# Designing a minibinder for a sugar acid dehydrogenase

The target is 2-dehydro-3-deoxy-D-gluconate 5-dehydrogenase from an unclassified Oscillibacter, possibly just one domain of it. The site spans an exposed strand, its flanking helices and nearby loops.

Target sequence: MFYLSQLAGRVMLAQGSGKIINIASMTSFFGGQNVAAYSASKGGVVQLTKALSNEWMPHGINVNAIAPGYMETELSHDLMVSEAGTRITGRIPAGRWGRAEDMKGVTVFLASAASDYLSGNVIQVDGGFLCN

Starting binder, 67 residues: SKEREESAKKILKALKEGKKIVINFNFPPPDDEESKKARELEREFFEKLEKLIREELGDKVVIVENS

Predicted structure:
């Protein structure tokens, strides 16, 4: 997970600008259930985002992450509508699972000059789940 | 690996062409049974997300799977 981020960063350092957007997960911030190895990997993305931001922001390179919450897909649909999925939905303040379209705006923002002073952040896009 | 070399070449080409945005899908969690479901859901989600990002930012961004 680390090699390609370092490669991109080294080239951007030579250019004096750039933006790196990592995709983390809500399990970066809590262990979940029955996904310990996955959660550890996503926790690592958070720490890497902060560490690379510390190293590269002085050189004009932003490093941020997006942390998606529970996402509705074709594969997750049966879980979402199940009894267990209904309980999960009840814990999401927005009252629904997210979709890929819910990530579009924050991704565009992080890719744009509007985020030039924002770095080292993990932006939770989870319908309010992690605050509850 | 060959996949890592291809990704590296893709990043270098895009950056030399003046693209300044790299998006990392940090994908393979550890390979255990409990993580397999999470990985499958995440891969499907990443495919949908990549399509939307390319529609919006296509000529400004390089997207890579980081493992």
């Amino acid at each position: 997970m680390f090699y390609l981020s370092q490669l991109a960063g080294r080239v951007m350092l030579a250019q004096g600008s750039g933006k790196i957007i990592n995709i983390a997960s809500m399990t970066s911030f809590f262990g979940g259930q029955n996904v310990a190895a996955y959660s550890a990997s996503k926790g690592g993305v958070v720490q890497l985002t902060k560490a690379l931001s510390n190293e590269w922001m002085p050189h004009g390179i932003n490093v941020n992450a997006i942390a998606p919450g529970y996402m509705e897909t074709e594969l997750s649909h049966d879980l979402m509508v199940s009894e267990a999925g209904t309980r999960i939905t009840g814990r999401i303040p927005a009252g629904r699972w997210g979709r890929a379209e819910d990530m579009k705006g924050v991704t565009v923002f992080l890719a744009s000059a509007a985020s030039d002073y924002l770095s080292g952040n993990v932006i939770q896009v989870d319908g309010g789940f992690l605050c509850n | 690996s060959k996949e890592r070399e291809e990704s590296a070449k893709k990043i270098l080409k895009a950056l030399k062409e003046g693209k300044k945005i790299v998006i990392n899908f940090n994908f393979p969690p550890p390979d255990d049974e409990e993580s397999k479901k999470a990985r499958e859901l995440e891969r499907e989600f990443f495919e949908k997300l990549e399509k939307l990002i390319r529609e919006e930012l296509g000529d400004k961004v390089v997207i890579v799977e980081n493992s």

All structures and binding outcomes here are computed, not measured. Each candidate mutates the best design so far, initially the starting binder, and is compared with it.

## F45N+I53V

Problem: Does binding drop with F45N+I53V?

Solution: No, predicted binding holds steady. In the binder's second helix, F45 packs against target P68, M71, A100 and M103, whereas asparagine keeps only M71. V53 still meets target T107. The lost packing has no apparent cost here, and neither mutation is kept.

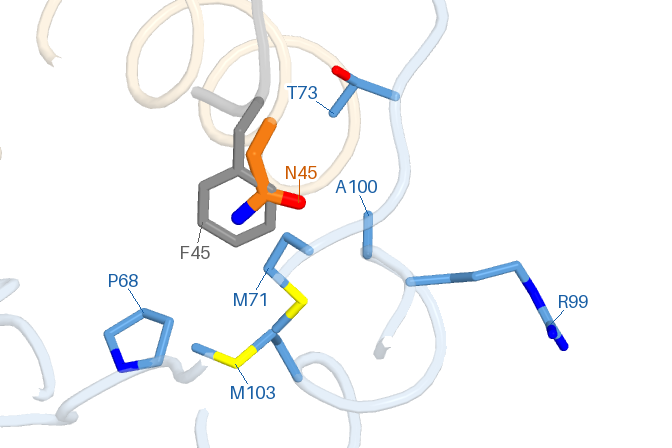
F45N beside target P68, M71, A100 and M103, with the old side chain gray, the new one orange and target residues blue. Dashes in these pictures mark polar contacts in a single prediction; some don't hold up in repeat predictions, and the text doesn't count them.

## L15M+I21V

Problem: Does L15M+I21V make this a weaker binder?

Solution: Not weaker, just equivalent in the prediction. In the first helix, M15 keeps target V11 but loses A8 and M12. On the first strand, V21 retains target A111 and adds K19. These hydrophobic swaps may offset each other, and neither stays.

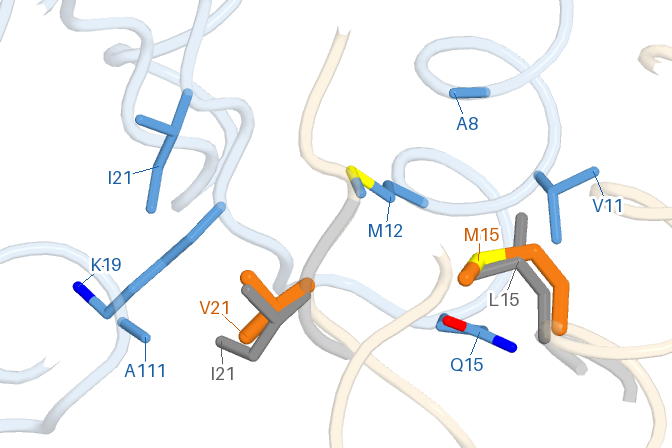
L15M+I21V with target A8, V11, M12, K19 and A111.

## L41V+F45N

Problem: If the binder carried L41V+F45N, would binding strengthen?

Solution: No, it is predicted to stay about the same. V41, in the second helix, adds target T73 to L75 and S76. N45 loses target P68 and M103 but hydrogen-bonds to the A100 backbone, perhaps compensating. We keep neither.

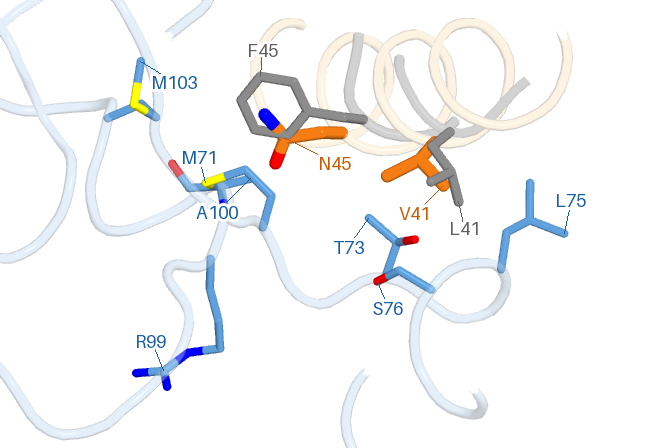
L41V+F45N with target M71, T73, L75, S76 and A100.

## L52I

Problem: Would L52I improve the binder?

Solution: Probably not; the prediction looks unchanged. This second-helix position still touches target A100 and E101 and now reaches K104. The similarly sized isomer seems interchangeable, so leucine stays.

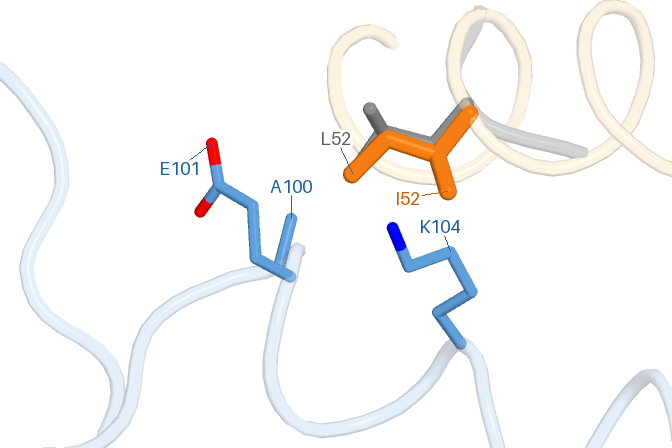
L52I with target A100, E101 and K104.

## L41Y

Problem: Is L41Y bad news for binding?

Solution: No, the predicted effect is neutral. Tyrosine keeps target L75 and S76 and extends to L79. There seems to be room for a ring but no reward, and we retain leucine.

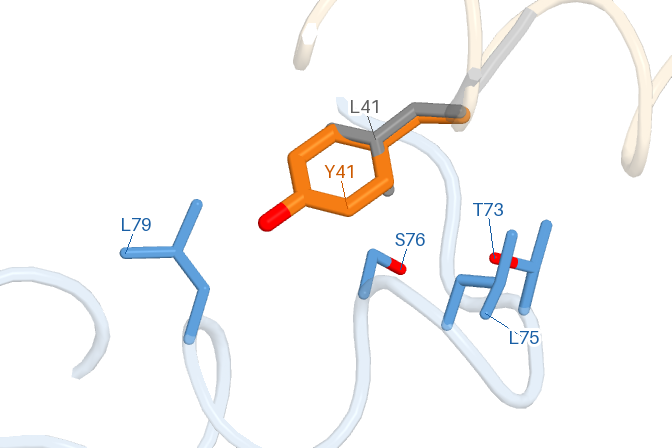
L41Y with target L75, S76 and L79.

## L15I+E34R

Problem: Would you expect L15I+E34R to help engage the target?

Solution: Yes, it is predicted to help. I15 keeps target V11 and the backbone hydrogen bond to Q15, losing A8 and M12. In the second helix, position 34 trades packing on target N34 for a hydrogen bond to the G31 backbone, which suits arginine's long donor side chain. Binder E42 also shifts from target Y38 and K42 to S25 and M26. We cannot divide the credit, and both mutations enter the best design so far.

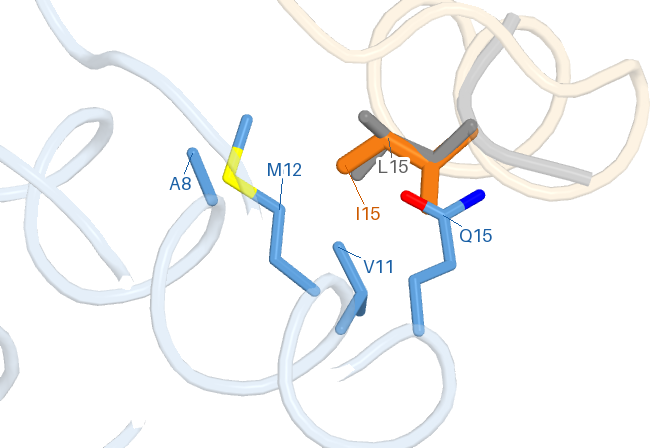
L15I with target A8, V11, M12 and Q15.

## N24I

Problem: Does binding fall with N24I?

Solution: No, predicted binding climbs sharply. On the first strand, N24 hydrogen-bonds to target S5 and N22. Isoleucine instead packs on target L4 and S5, preserving the backbone pairing with I21 and I23, while binder N26 picks up the bond to target N22. A branched hydrophobic residue favors strand geometry and covers L4, which plausibly explains the gain. N24I joins the best design so far.

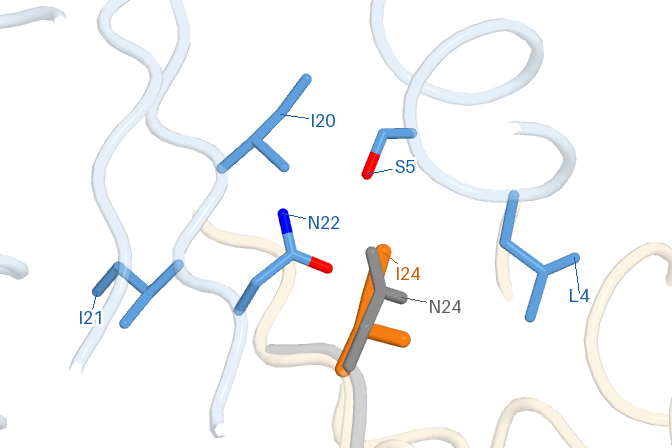
N24I with target L4, S5, I21 and N22.

## F45L

Problem: Can you tell whether F45L weakens the binder?

Solution: Yes, it is predicted to be far weaker. F45 now reaches target M26 and T73 as well; leucine loses both, and binder N26 loses its bonds to target N22 and I23. The starting binder tolerates asparagine in paired mutations, so the ring may matter only in this improved interface. F45 stays.

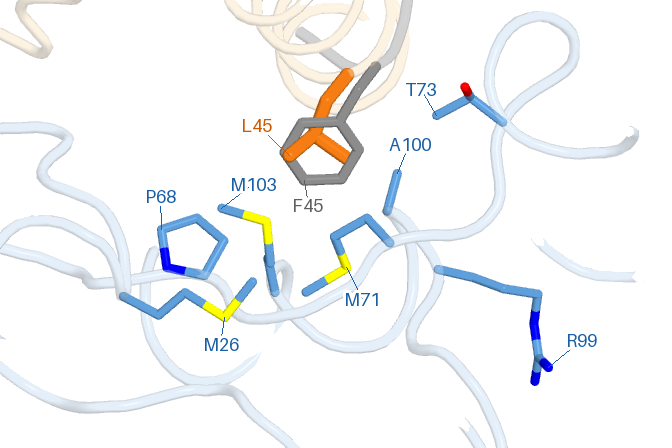
F45L with target M26, P68, M71, T73, A100 and M103.

## E40A

Problem: With E40A, would binding get stronger?

Solution: No, it is expected to weaken. Either side chain at this second-helix position only grazes target L75. Binder E56 loses its salt bridge to target K104, but local contacts do not explain the result. We discard it.

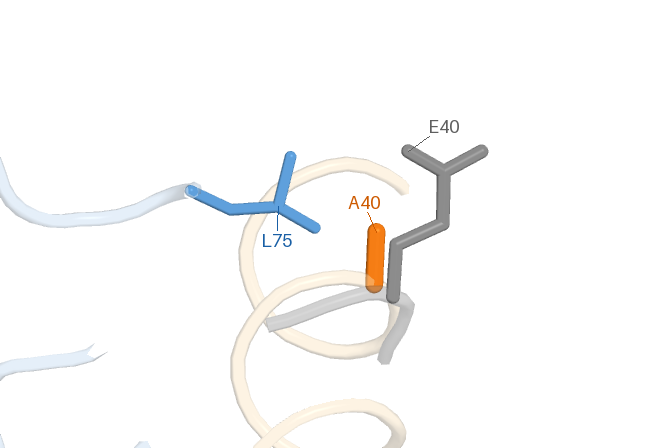
E40A near target L75.

## A38L+L41F

Problem: Would A38L+L41F make the binder better?

Solution: Probably not; the prediction looks worse. In the second helix, A38 sits against target T27 and F30, whereas leucine meets Y38 instead. F41 also loses target F30. Added bulk may displace the helix, and neither mutation stays.

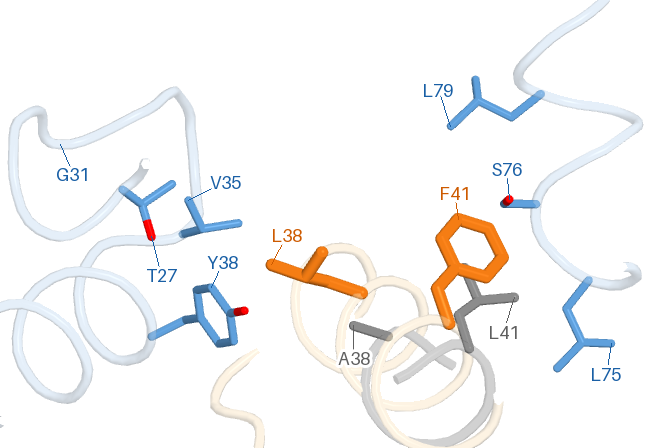
A38L+L41F with target T27, Y38, L75 and S76.

## E40N+E65Q

Problem: Does E40N+E65Q spell trouble?

Solution: Yes, predicted binding suffers badly. Before and after, position 40 only skims target L75, and position 65, on the second strand, only skims L4. Each mutation removes a negative charge, but these faint contacts cannot explain the loss. Both glutamates stay.

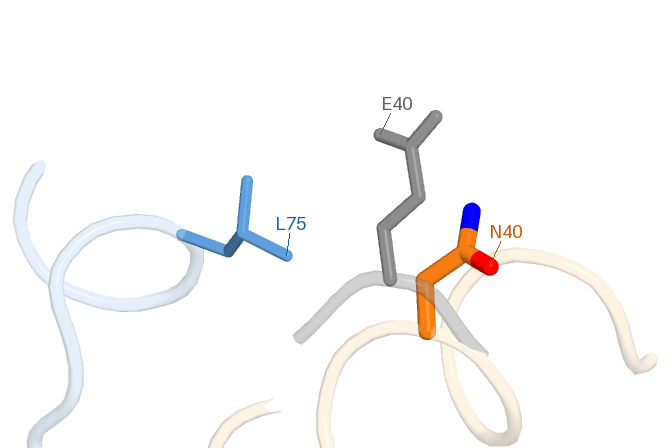
E40N near target L75.

## K19A+L41F

Problem: Should K19A+L41F help engagement?

Solution: No, predicted engagement seems unaffected. Loop position 19 hardly reaches target Q15 either way, and F41 preserves leucine's contacts with target F30, L75 and S76. This casts suspicion on A38L in the earlier pair, without isolating it. Neither mutation is kept.

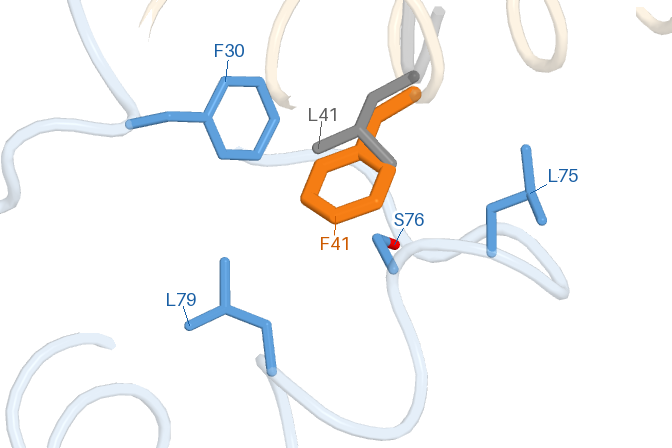
L41F with target F30, L75, S76 and L79.

## L49Y

Problem: Judge L49Y: does binding drop?

Solution: Yes, it drops in the prediction. In the second helix, tyrosine keeps target M103 and adds a hydrogen bond to T107, but binder N26 loses its bonds to target N22 and I23. The larger ring may disturb the neighboring strand pairing, so leucine stays.

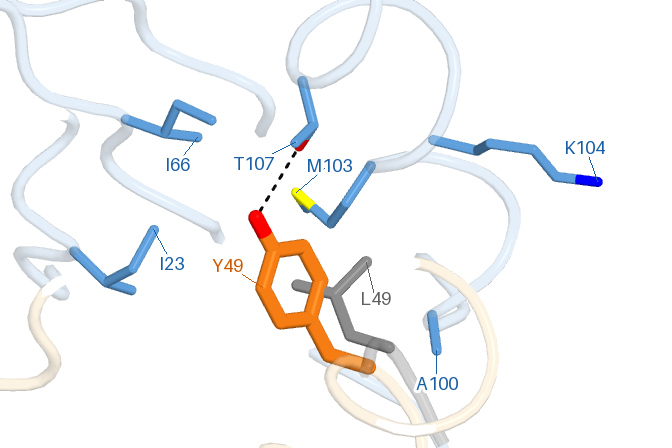
L49Y with target I23, M103 and T107.

## L41V+F45M

Problem: Is the L41V+F45M candidate a weaker binder?

Solution: Yes, much weaker by prediction. V41 loses target F30, and M45 loses M26, T73 and M103. This fits a need for the ring at 45 in this interface, though valine may contribute. We discard both.

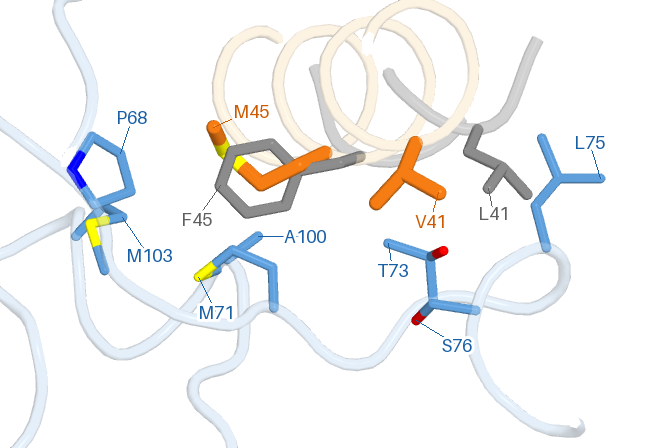
L41V+F45M with target P68, M71, L75, S76 and A100.

## E65D

Problem: If the binder carried E65D, would it bind more tightly?

Solution: No, predicted binding weakens greatly. Aspartate keeps the charge but loses glutamate's faint touch on target L4. That hardly explains the drop, although aspartate's poorer fit to strands might. E65 stays.

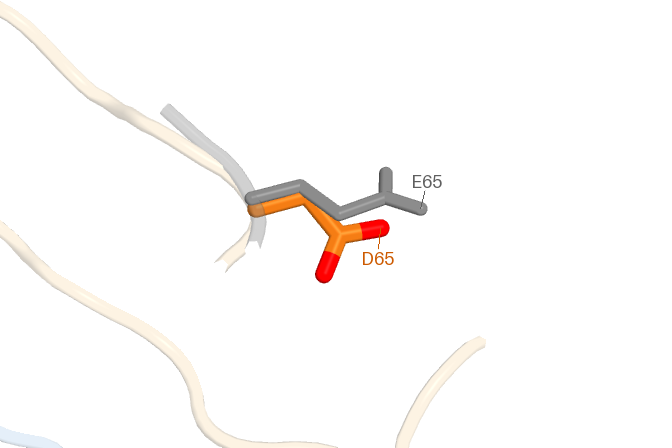
E65D, with no target residue close enough to draw.

## L52F+I53L

Problem: Would L52F+I53L be an improvement?

Solution: Probably not; predicted binding looks worse. F52 trades target A100 for K104, L53 keeps T107, and binder F45 loses target M103. The second helix may sit less snugly, though either mutation could be responsible. Neither stays.

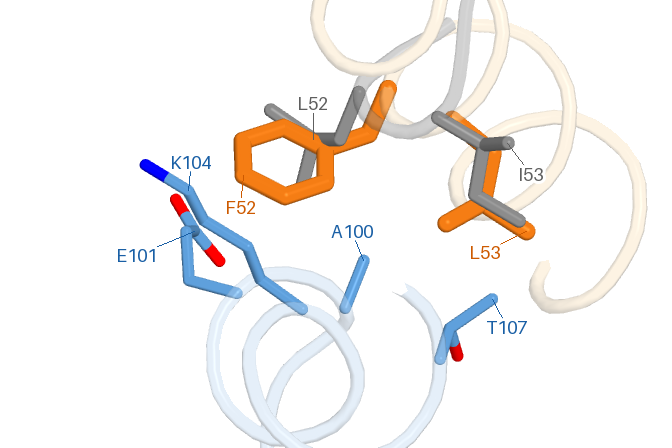
L52F+I53L with target A100, E101, K104 and T107.

## E56R+L57F

Problem: Is E56R+L57F bad for binding?

Solution: Yes, predicted binding falls steeply. Late in the second helix, R56 gives up glutamate's salt bridge to target K104, while F57 adds target A111 to V108. Charge reversal near a lysine is a plausible cause, but extra bulk may matter too. We keep neither.

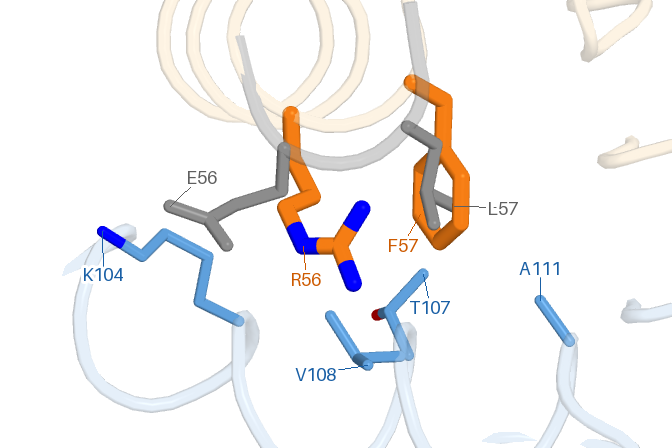
E56R+L57F with target K104, V108 and A111.

## A38L+L52E

Problem: Do you expect A38L+L52E to aid engagement?

Solution: No, it is predicted to hinder it. L38 exchanges target T27 and F30 for F29. E52 gains a salt bridge to target K104 but lies near the like-charged E101. Crowding or repulsion could be responsible, and both mutations are discarded.

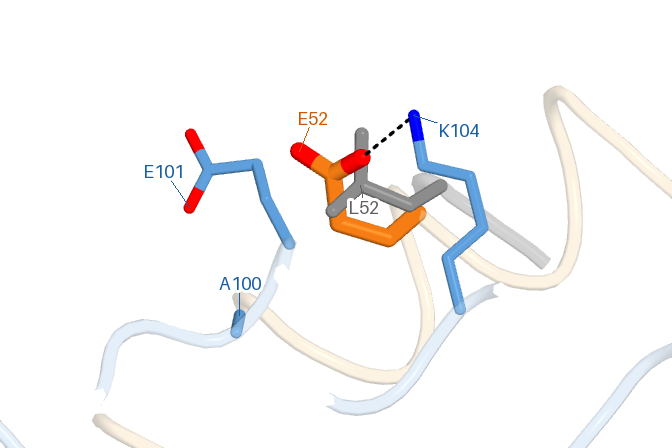
L52E with target A100, E101 and K104.

## What this target wants

The best design overall carries L15I+E34R+N24I and is predicted to bind far better than the start, with a confidently modelled interface.

Final sequence: SKEREESAKKILKAIKEGKKIVIIFNFPPPDDERSKKARELEREFFEKLEKLIREELGDKVVIVENS

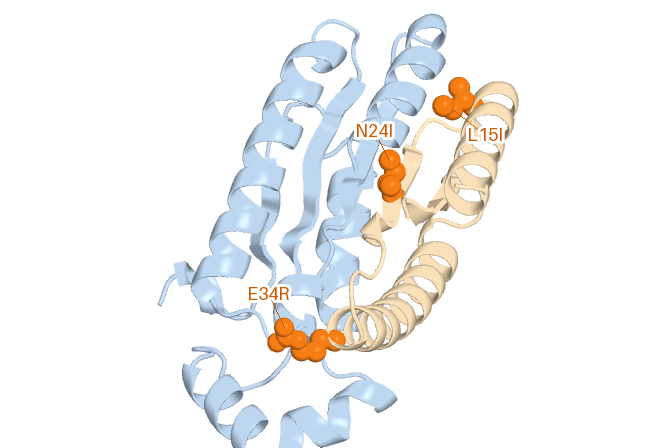
The final complex, with the target pale blue, the binder pale orange and side chains that differ from the start as orange spheres.

The predictions favor a binder strand paired with target K19, I21 and I23, carrying isoleucine at 24 against target L4 and S5. Alongside it, they favor I15 on target V11 and M12 with R34 near target G31, a pair tested only together.

Along the second helix, they favor F45 against target M26, P68, M71 and M103, leucine at 49 and, less certainly, a small residue at 38, an aliphatic one at 52 and glutamate at 56 facing target K104. Position 41 appears tolerant of different hydrophobic sizes.

They argue against shrinking F45 in the improved interface, enlarging L49, or replacing binder E40 and E65, which matter despite scarcely meeting the target.